# Redesigning a Minibinder for a Flavobacteriales Sigma-70 Region 2 Protein

The target was an RNA polymerase sigma-70 region 2 domain-containing protein from Flavobacteriales.

Target sequence: MSNDAYFIEGLRTGRETVLQEIYDQFFSKVRTFVIQNKGNTTDAEDVFHNALIQLYIRLKNRQLTINSSFEAYLFTTCKNLWRRELNKKRVTKTLVVELEDKETENAFALLEQEQWELYIQKFQLLSENCRKVLTLLFNGTSYDEIVETFSYSSKVVARQRVFKCKAKLTKLIKEDAKFSKIKKL

Starting binder sequence: MDEELEELLSKLDPSLLKEVEKHDKRFEKTFNKIIKKYKKKDDKFDESELNAIYDFWKPLRQVRLFNYAKSLLSKKGGGEVGFFYIFN

Here is the predicted structure of the unmutated complex.
């Protein structure tokens, strides 16, 4: 209740910090709804963004008065926008499923855990050199530092090594039978 | 937020920066479609609404890019390039 005025005012004035808090508090529920209704995370981002634009316009030009929850208003707007997208894709409205927050979030956490476990499993199968080089790279170590650390003859050689290590990891993941099962299409 | 976004982007390697650029271009295309719809609506659109939408674009784009970049970095720690490439 006390937060509704805060979100509404921040949205009306385009305040970045409030927009970020709106994202932090409400995007997950929208993402869950979209994913469970034949969408992906990118679709959810587009829907969420479009909803914020529509609410902004309504607040700026028509003096929207909200006597109910800001969250409820935002979520309803997102649901309506996604239903429009489904209709454009010729998907029947009877396939749209309303979601339970907690159970759906747990299912996504388990899926992400399985994806991460597959990645970690295959990463451990890489040679020690590949694991070390990729760890430094992904932690933001520059190629100049990587060259010094591994005594490579040049940055070109270091980049070639990184390319080959990434290719090995990708191949190991894609060849595992679990990959097709947990891959989102 | 500009400084926070720049700091976050500086932590991304070139392949992840390409993904951020692709995401930004996708958002720009979506935004242009929305603008096109509003320009064609009868009786409910005027120039002040268009200007308001353009003014809202900047802060909204910053928030979208920040969250996308954060998702590339914070998911599962430092080894995320291969993970996102394979699963996204």
């Amino acid at each position: 209740m006390s937060n509704d005025a805060y979100f509404i005012e921040g949205l009306r004035t385009g305040r970045e910090t409030v927009l970020q808090e709106i994202y932090d508090q409400f995007f997950s529920k929208v993402r869950t709804f979209v994913i469970q209704n034949k969408g992906n995370t990118t679709d959810a981002e587009d829907v969420f963004h479009n909803a914020l634009i529509q609410l902004y316009i309504r607040l700026k030009n028509r003096q929207l008065t909200i006597n109910s929850s800001f969250e409820a208003y935002l979520f309803t707007t997102c649901k309506n926008l996604w239903r429009r997208e489904l209709n454009k894709k010729r998907v029947t409205k009877t396939l749209v499923v309303e979601l339970e927050d907690k159970e759906t979030e747990n299912a996504f956490a388990l899926l992400e855990q399985e994806q991460w476990e597959l990645y970690i499993q295959k990463f451990q199968l890489l040679s020690e050199n590949c694991r070390k080089v990729l760890t430094l790279l992904f932690n933001g170590t520059s190629y100049d530092e990587i060259v010094e650390t591994f005594s490579y003859s040049s940055k070109v050689v270091a980049r070639q090594r990184v390319f080959k290590c990434k290719a090995k990891l990708t191949k190991l993941i894609k060849e595992d039978a679990k990959f097709s099962k947990i891959k989102k299409l | 937020m500009d400084e926070e976004l720049e700091e976050l982007l500086s932590k991304l390697d070139p392949s992840l920066l390409k993904e951020v650029e692709k995401h930004d271009k996708r958002f720009e295309k979506t935004f242009n479609k929305i603008i096109k719809k509003y320009k064609k609506k009868d009786d409910k659109f005027d120039e002040s609404e268009l200007n308001a939408i353009y003014d809202f674009w900047k802060p909204l784009r910053q928030v979208r890019l920040f969250n996308y970049a954060k998702s590339l970095l914070s998911k599962k720690g430092g080894g995320e390039v291969g993970f996102f490439y394979i699963f996204n």

Everything that follows, structures and binding changes alike, came from a computational model judging predicted interfaces; none of it was measured.

## I34M, V63T and E80K

The first mutant changed three binder residues. Ile34, on helix 2, rested against the target's Asn50 and Ile53. Val63, on helix 3, nestled among the target's Glu16, Leu19, Gln20 and Tyr23. Glu80, on helix 4, lay against Trp116.

Variant I34M/V63T/E80K, scored against the target: a predicted loss in affinity. The parent sequence stayed as it was.

Met34 kept Ile53 but lost Asn50. Thr63 kept only Leu19 and Gln20, while Lys80 still lay against Trp116. A likely reason is that threonine, more polar than valine, made a poorer greasy contact, though the three replacements were never separated.

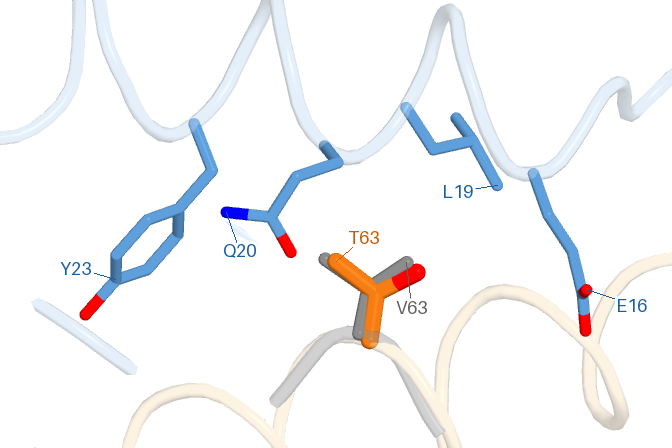
Close-up of V63T, with the old side chain in gray, the new one in orange, and the target's Glu16, Leu19, Gln20 and Tyr23 in blue. Here and below, any dashes link polar atoms that lie close in one sampled model; the discussion ignores those that don't recur across predictions.

## A52G, Q62I and K76Y

All three of these replacements fell on helix 3. Ala52 only grazed the target's Tyr56, Gln62 lay against Glu16, and Lys76 had no lasting partner on the target.

Binder with A52G, Q62I and K76Y — a stronger predicted hit than the parent sequence. All three were carried forward.

Gly52 now made a hydrogen bond to Tyr56 through its own backbone. Ile62 still lay against Glu16, and Tyr76 found no lasting partner. Nearby, the binder's Pro59 picked up Leu19; Glu80 picked up Phe138 as Val81 let it go. The new backbone hydrogen bond may have helped, but the credit belongs to the trio.

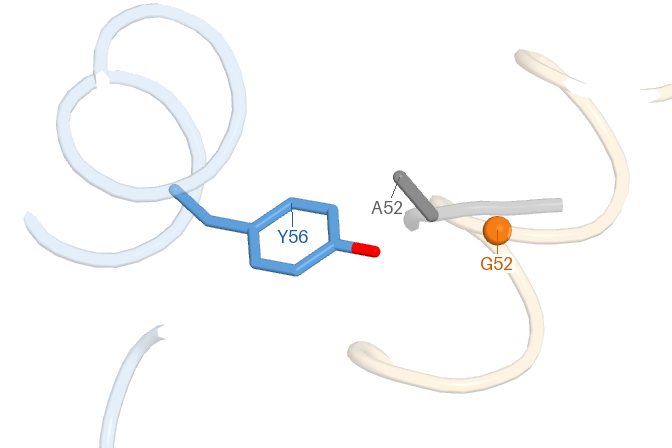
Close-up of A52G, with the target's Tyr56.

## E19L and T30L

Both residues sat on helix 2. Glu19 touched nothing on the target for long, and Thr30 just reached Asp46.

After E19L and T30L, the predicted affinity for the target was higher. Both replacements joined the parent sequence.

Leu30 now settled against Asp46, while Leu19 of the binder still had no target partner. Arg26 also came to rest against Asp46, and Ile86 against Tyr119, although Lys75 gave up a salt bridge with Glu112. Leucine's larger side chain probably covered ground that threonine could not.

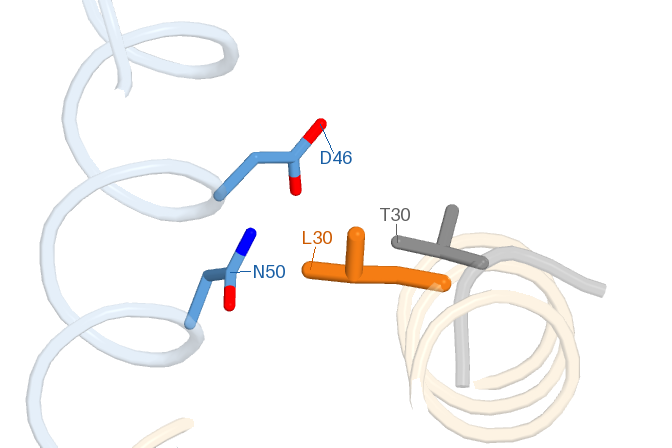
Close-up of T30L, with the target's Asp46 and Asn50.

## R26Y, K37Y and L60F

Arg26, on helix 2, formed salt bridges with the target's Asp43 and Asp46 and also leaned on Thr42. Lys37, on the same helix, sat near Arg84 and Lys88, positive facing positive. Leu60, on helix 3, was buried against Leu19, His49, Leu52 and Ile53.

Variant R26Y/K37Y/L60F, scored against the target: a large predicted loss in affinity. None of the three was kept.

The model could not place this mutant reliably, so its new contacts cannot be described. One plausible factor is charge: tyrosine at 26 has no positive charge to offer two aspartates. How much each replacement contributed remained open.

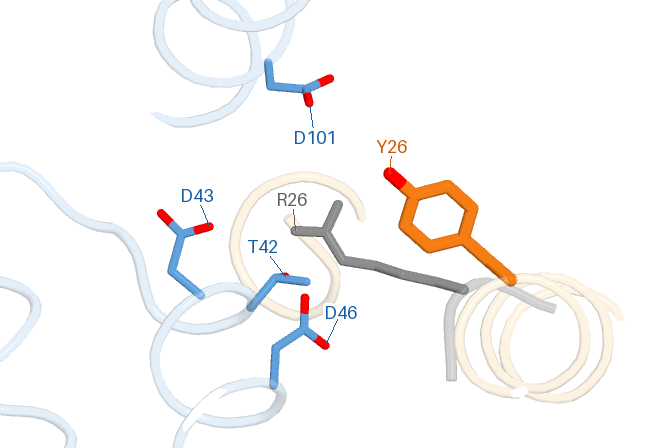
Close-up of R26Y, laid onto the earlier design's pose, with the target's Thr42, Asp43, Asp46 and Asp101.

## N67R, G79I and F87T

Asn67, on helix 3, hydrogen-bonded to the target's Gln20 and rested against Tyr23. Gly79, in a loop, skimmed Trp116, Tyr119 and Phe138. Phe87, on helix 4, was packed among Gln115, Ile173 and Phe179.

Binder with N67R, G79I and F87T — a far weaker predicted hit than the parent sequence, which therefore stood.

The binder moved on the target. Arg67 kept Tyr23 and gained a salt bridge with Asp24, and Ile79 met Tyr119, Lys166 and Leu169. Thr87, however, held nothing. Elsewhere, Arg26 lost its salt bridge with Asp43 and His23 its hydrogen bond to Glu45. Small, polar threonine was probably a poor stand-in for a large aromatic ring, and the new contacts evidently did not make up the difference.

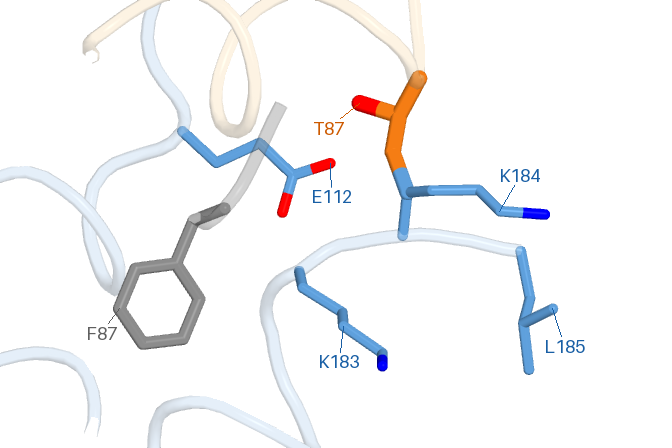
Close-up of F87T, with the old binder laid onto the new pose and the target's Glu112, Lys183, Lys184 and Leu185.

## M1R, F27Y and F83M

Met1, in the loop at the start of the chain, rested against the target's Gln20. Phe27, on helix 2, sat against His49 and Ile53. Phe83, on helix 4, covered Gln115, Trp116 and Tyr119.

After M1R, F27Y and F83M, the predicted affinity for the target was far lower. The parent sequence was left unchanged.

Arg1 moved to Glu16, and Met83 kept all three of phenylalanine's partners. Tyr27 lost both of its own, and Arg26 lost Asp43 and Asp46. The hydroxyl on tyrosine may have suited this greasy spot badly, but the other two replacements could also have contributed.

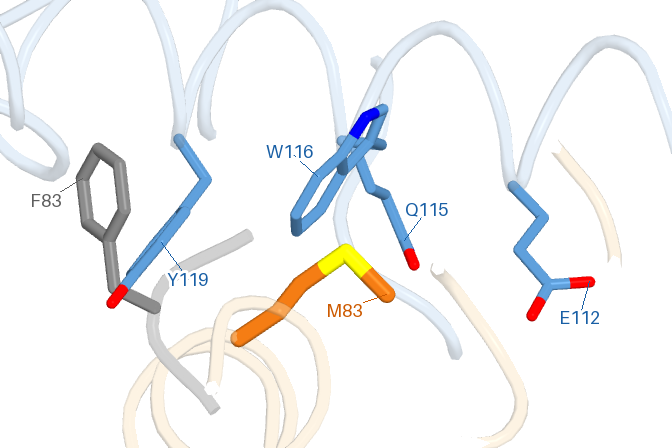
Close-up of F83M, with the old binder laid onto the new pose and the target's Glu112, Gln115, Trp116 and Tyr119.

## D13W, H23T and R64H

Asp13, in a loop, came just within reach of the target's Phe138. His23, on helix 2, hydrogen-bonded to Glu45. Arg64, on helix 3, made salt bridges with Glu45 and Asp46 and lay against His49.

Variant D13W/H23T/R64H, scored against the target: a predicted loss in affinity. The parent sequence held its place.

Trp13 touched nothing for long, and Thr23 hardly met Glu45. His64 hydrogen-bonded to His49 but let go of both acids. Arg26 also lost its hold on Asp43 and Asp46. The likely reason is that less positive charge now faced the target's acidic residues.

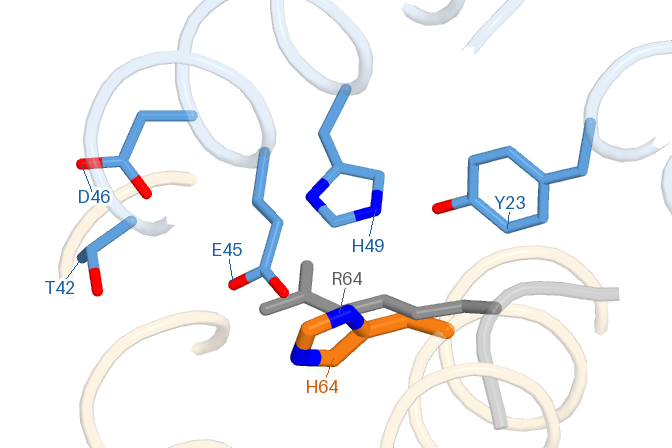
Close-up of R64H, with the target's Tyr23, Thr42, Glu45, Asp46 and His49.

## D13S, P59S and F66Y

Position 13 came up again, this time as serine in place of Asp13, which grazed Phe138. On helix 3, Pro59 rested against the target's Gly14, Glu16 and Leu19, and Phe66 lay against Gln20.

Binder with D13S, P59S and F66Y — a stronger predicted hit than the parent sequence. All three replacements were carried forward.

Ser59 gave up proline's packing, and its side chain hydrogen-bonded to the backbone of Gly14. Tyr66 stayed on Gln20, and Ser13 had no lasting partner. His23 now rested against Glu45 and Val63 against Glu16, though Leu60 lost Leu19. Serine's polar side chain offered a hydrogen bond that proline's could not, which may have helped; the three were not tested apart.

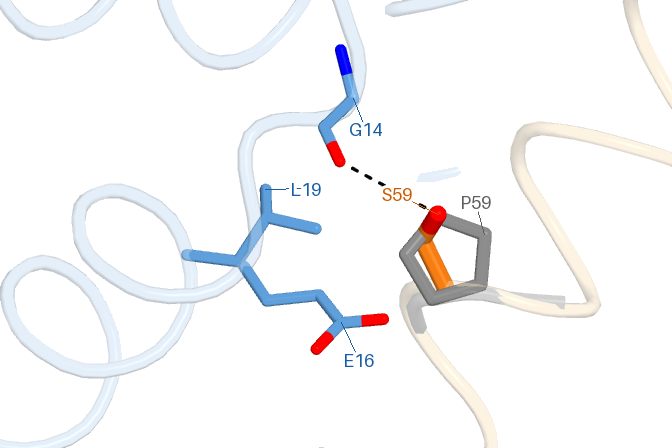
Close-up of P59S, with the old binder laid onto the new pose and the target's Gly14, Glu16 and Leu19.

## L17K and N88D

Leu17, on helix 2, had no lasting partner on the target. Asn88, in the loop at the end of the chain, only brushed Lys183.

After L17K and N88D, the predicted affinity for the target was about the same. Neither replacement was adopted.

Lys17 and Asp88 both lacked steady partners, while Tyr76 picked up Ile120. The simplest reading is that neither position carried much of the interface to begin with.

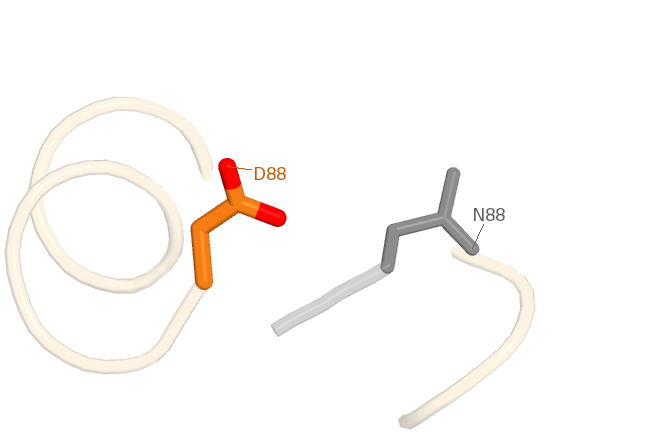
Close-up of N88D, with the old binder laid onto the new pose and no target residue close enough to be drawn.

## M1F, R26K and L60I

Met1 now rested against both Glu16 and Gln20 of the target. Arg26 held Asp43 and Asp46 through salt bridges and leaned on Thr42. Leu60 was buried against His49, Leu52 and Ile53.

Variant M1F/R26K/L60I, scored against the target: a large predicted loss in affinity. The parent sequence remained in place.

Phe1 kept both partners. Lys26 kept none, and Ile60 swapped Ile53 for Leu19. His23, Phe27 and Phe87 each lost a contact as well. Lysine carries the same positive charge as arginine, so charge alone was apparently not enough at 26. The share due to L60I could not be separated.

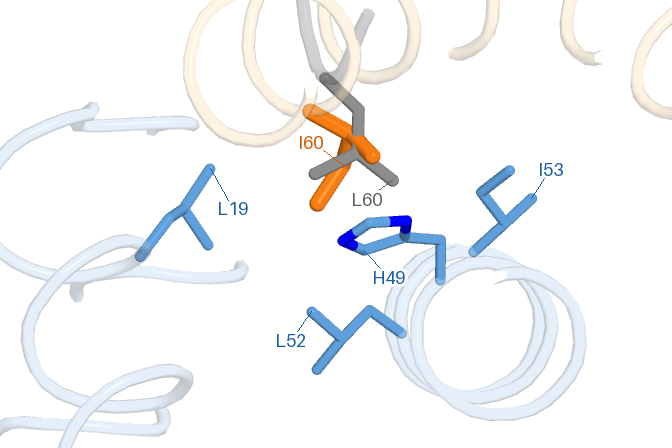
Close-up of L60I, with the target's Leu19, His49, Leu52 and Ile53.

## K29R, V81N and N88D

Lys29, on helix 2, and Val81, on helix 4, had no lasting target partners. Asn88 again only brushed Lys183.

Binder with K29R, V81N and N88D — a predicted hit comparable to the parent sequence, which was retained.

Arg29 and Asp88 still held nothing, and Asn81 just reached Phe138. With so little contact before or after, a small effect was perhaps to be expected.

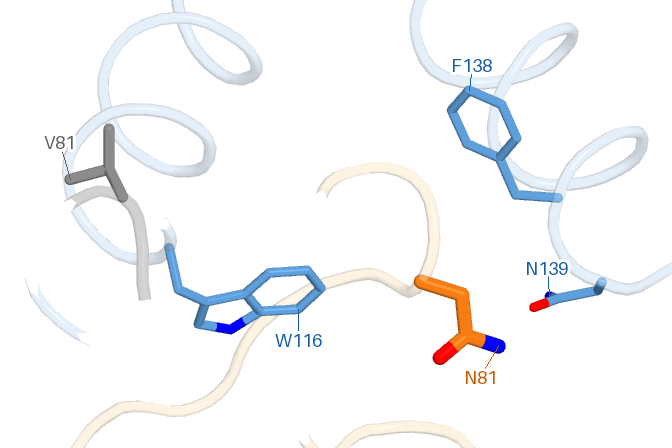
Close-up of V81N, with the old binder laid onto the new pose and the target's Trp116, Phe138 and Asn139.

## F31D and L60K

Phe31, on helix 2, lightly touched the target's Ile53. Leu60 was buried against His49, Leu52 and Ile53.

After F31D and L60K, the predicted affinity for the target was far lower. Both replacements were dropped.

The binder settled in a different position. Lys60 hydrogen-bonded to Gln20 but lost its greasy partners, and Asp31 only skimmed His49. Met1 lost Glu16 and Gln20, while Phe45, Leu50 and Ile53 of the binder gained contacts with Ile57, Tyr56 and Ile53 of the target. Charged side chains were probably a poor match for a largely greasy surface.

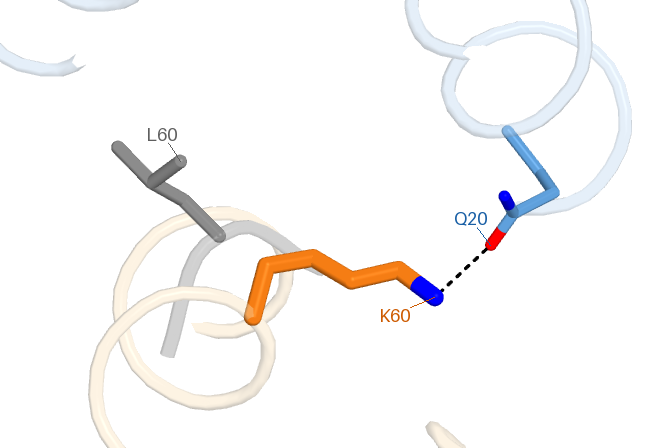
Close-up of L60K, with the old binder laid onto the new pose and the target's Gln20.

## K18N, K22M and I86N

Lys18 and Lys22 sat on helix 2; the first had no lasting partner, and the second came just near the target's Glu105. Ile86, on helix 4, rested against Thr170 and Ile173.

Variant K18N/K22M/I86N, scored against the target: no predicted change in affinity. The parent sequence was kept.

The binder shifted, and none of the three new residues held a lasting contact. Losing isoleucine's partners might have been expected to cost something, and the contacts do not explain why it did not.

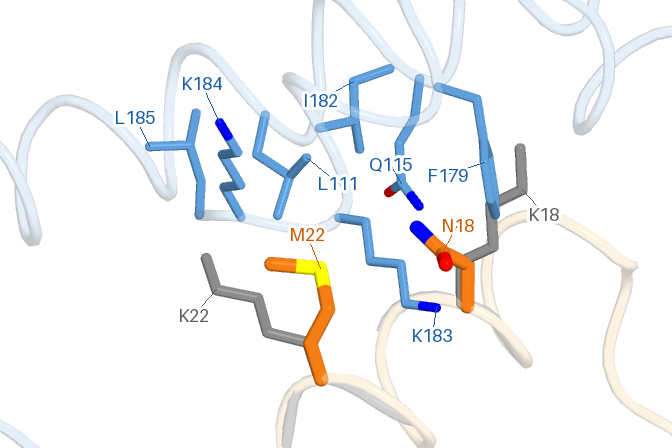
Close-up of K22M and K18N, with the old binder laid onto the new pose and the target's Leu111, Gln115, Phe179, Ile182, Lys183, Lys184 and Leu185.

## E49G and L60F

Glu49, on helix 3, only grazed the target's Asn61. Leu60 was still buried against His49, Leu52 and Ile53.

Binder with E49G and L60F — a far weaker predicted hit than the parent sequence, which stayed put.

Gly49 touched nothing. Phe60 kept all of leucine's partners and added Leu19, so lost contact at 60 was not the explanation. The bulkier ring may have fitted poorly, but E49G was present too. Arg26 also lost its salt bridge with Asp43, and Ile53 of the binder lost Tyr56.

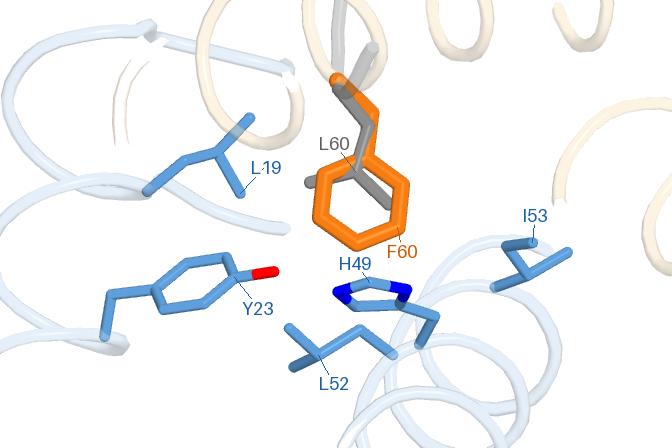
Close-up of L60F, with the target's Leu19, Tyr23, His49, Leu52 and Ile53.

## F27M and Y76D

Phe27 sat against the target's His49 and Ile53. Tyr76, on helix 3, now lay against Trp116.

After F27M and Y76D, the predicted affinity for the target was lower. Neither replacement was taken up.

The binder shifted again. Met27 kept His49 but lost Ile53, and Asp76 merely skimmed Phe123 and Gln124. Trp57 gained packing and a hydrogen bond with His49, yet the overall prediction still fell. Both replacements removed an aromatic ring from an interface rich in greasy contacts, a plausible cause.

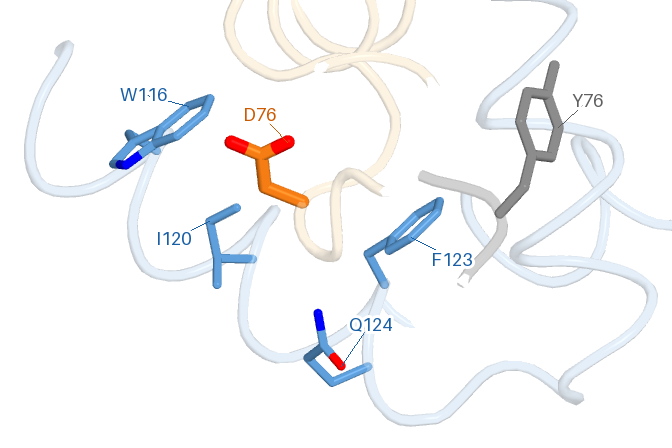
Close-up of Y76D, with the old binder laid onto the new pose and the target's Trp116, Ile120, Phe123 and Gln124.

## The Final Design

The best design was the mutant that brought in D13S, P59S and F66Y, on top of A52G, Q62I, K76Y, E19L and T30L. It was predicted to bind far better than the starting design, with a confidently modelled interface.

Final binder sequence: MDEELEELLSKLSPSLLKLVEKHDKRFEKLFNKIIKKYKKKDDKFDESELNGIYDFWKSLRIVRLYNYAKSLLSKYGGGEVGFFYIFN

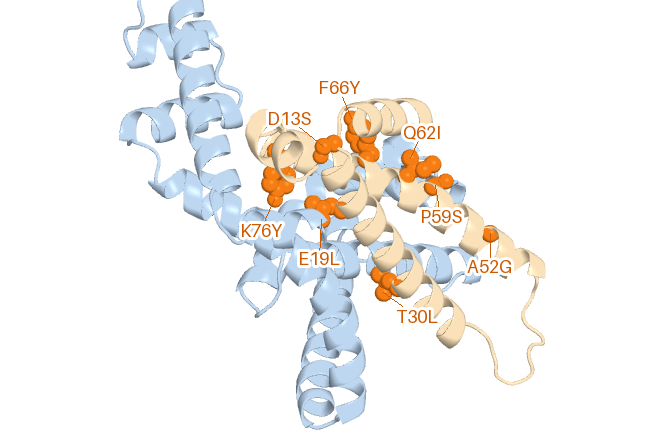
The whole final complex, with the target in pale blue, the binder in pale orange, and the side chains that differ from the start as orange spheres.

## What This Target Wants from a Binder

The predictions favor arginine at binder positions 26 and 64, facing the target's Glu45, Asp43 and Asp46. Tyrosine and lysine at 26, and histidine at 64, all appeared in weaker mutants, though always with other replacements. Leu30 fits beside this patch: it arrived with E19L, which touched nothing, so it is the likelier contributor.

Next to the acids lies a greasy surface around His49, Leu52 and Ile53. Here the predictions favor leucine at 60 and phenylalanine at 27. Every mutant with phenylalanine, isoleucine or lysine at 60 fell far behind, and both tyrosine and methionine at 27 came with losses. Filling the space is not sufficient, as Phe60 showed.

Around Gln115, Trp116 and Phe179, large aromatics at 83 and 87 look worth keeping, with the doubt that neither was tested alone. Ile86 seems more dispensable.

Near Gly14, Glu16 and Gln20, the favored set is serine at 59, isoleucine at 62, valine at 63 and tyrosine at 66, with glycine at 52 by Tyr56. These came from grouped changes or were kept from the start, so their separate worth is unsettled.

What to avoid, then, is removing arginine from the acidic patch, placing charge in the greasy surface, or trading buried aromatics for small polar residues. Positions 17, 29 and 88 tolerated change and offer room for other aims.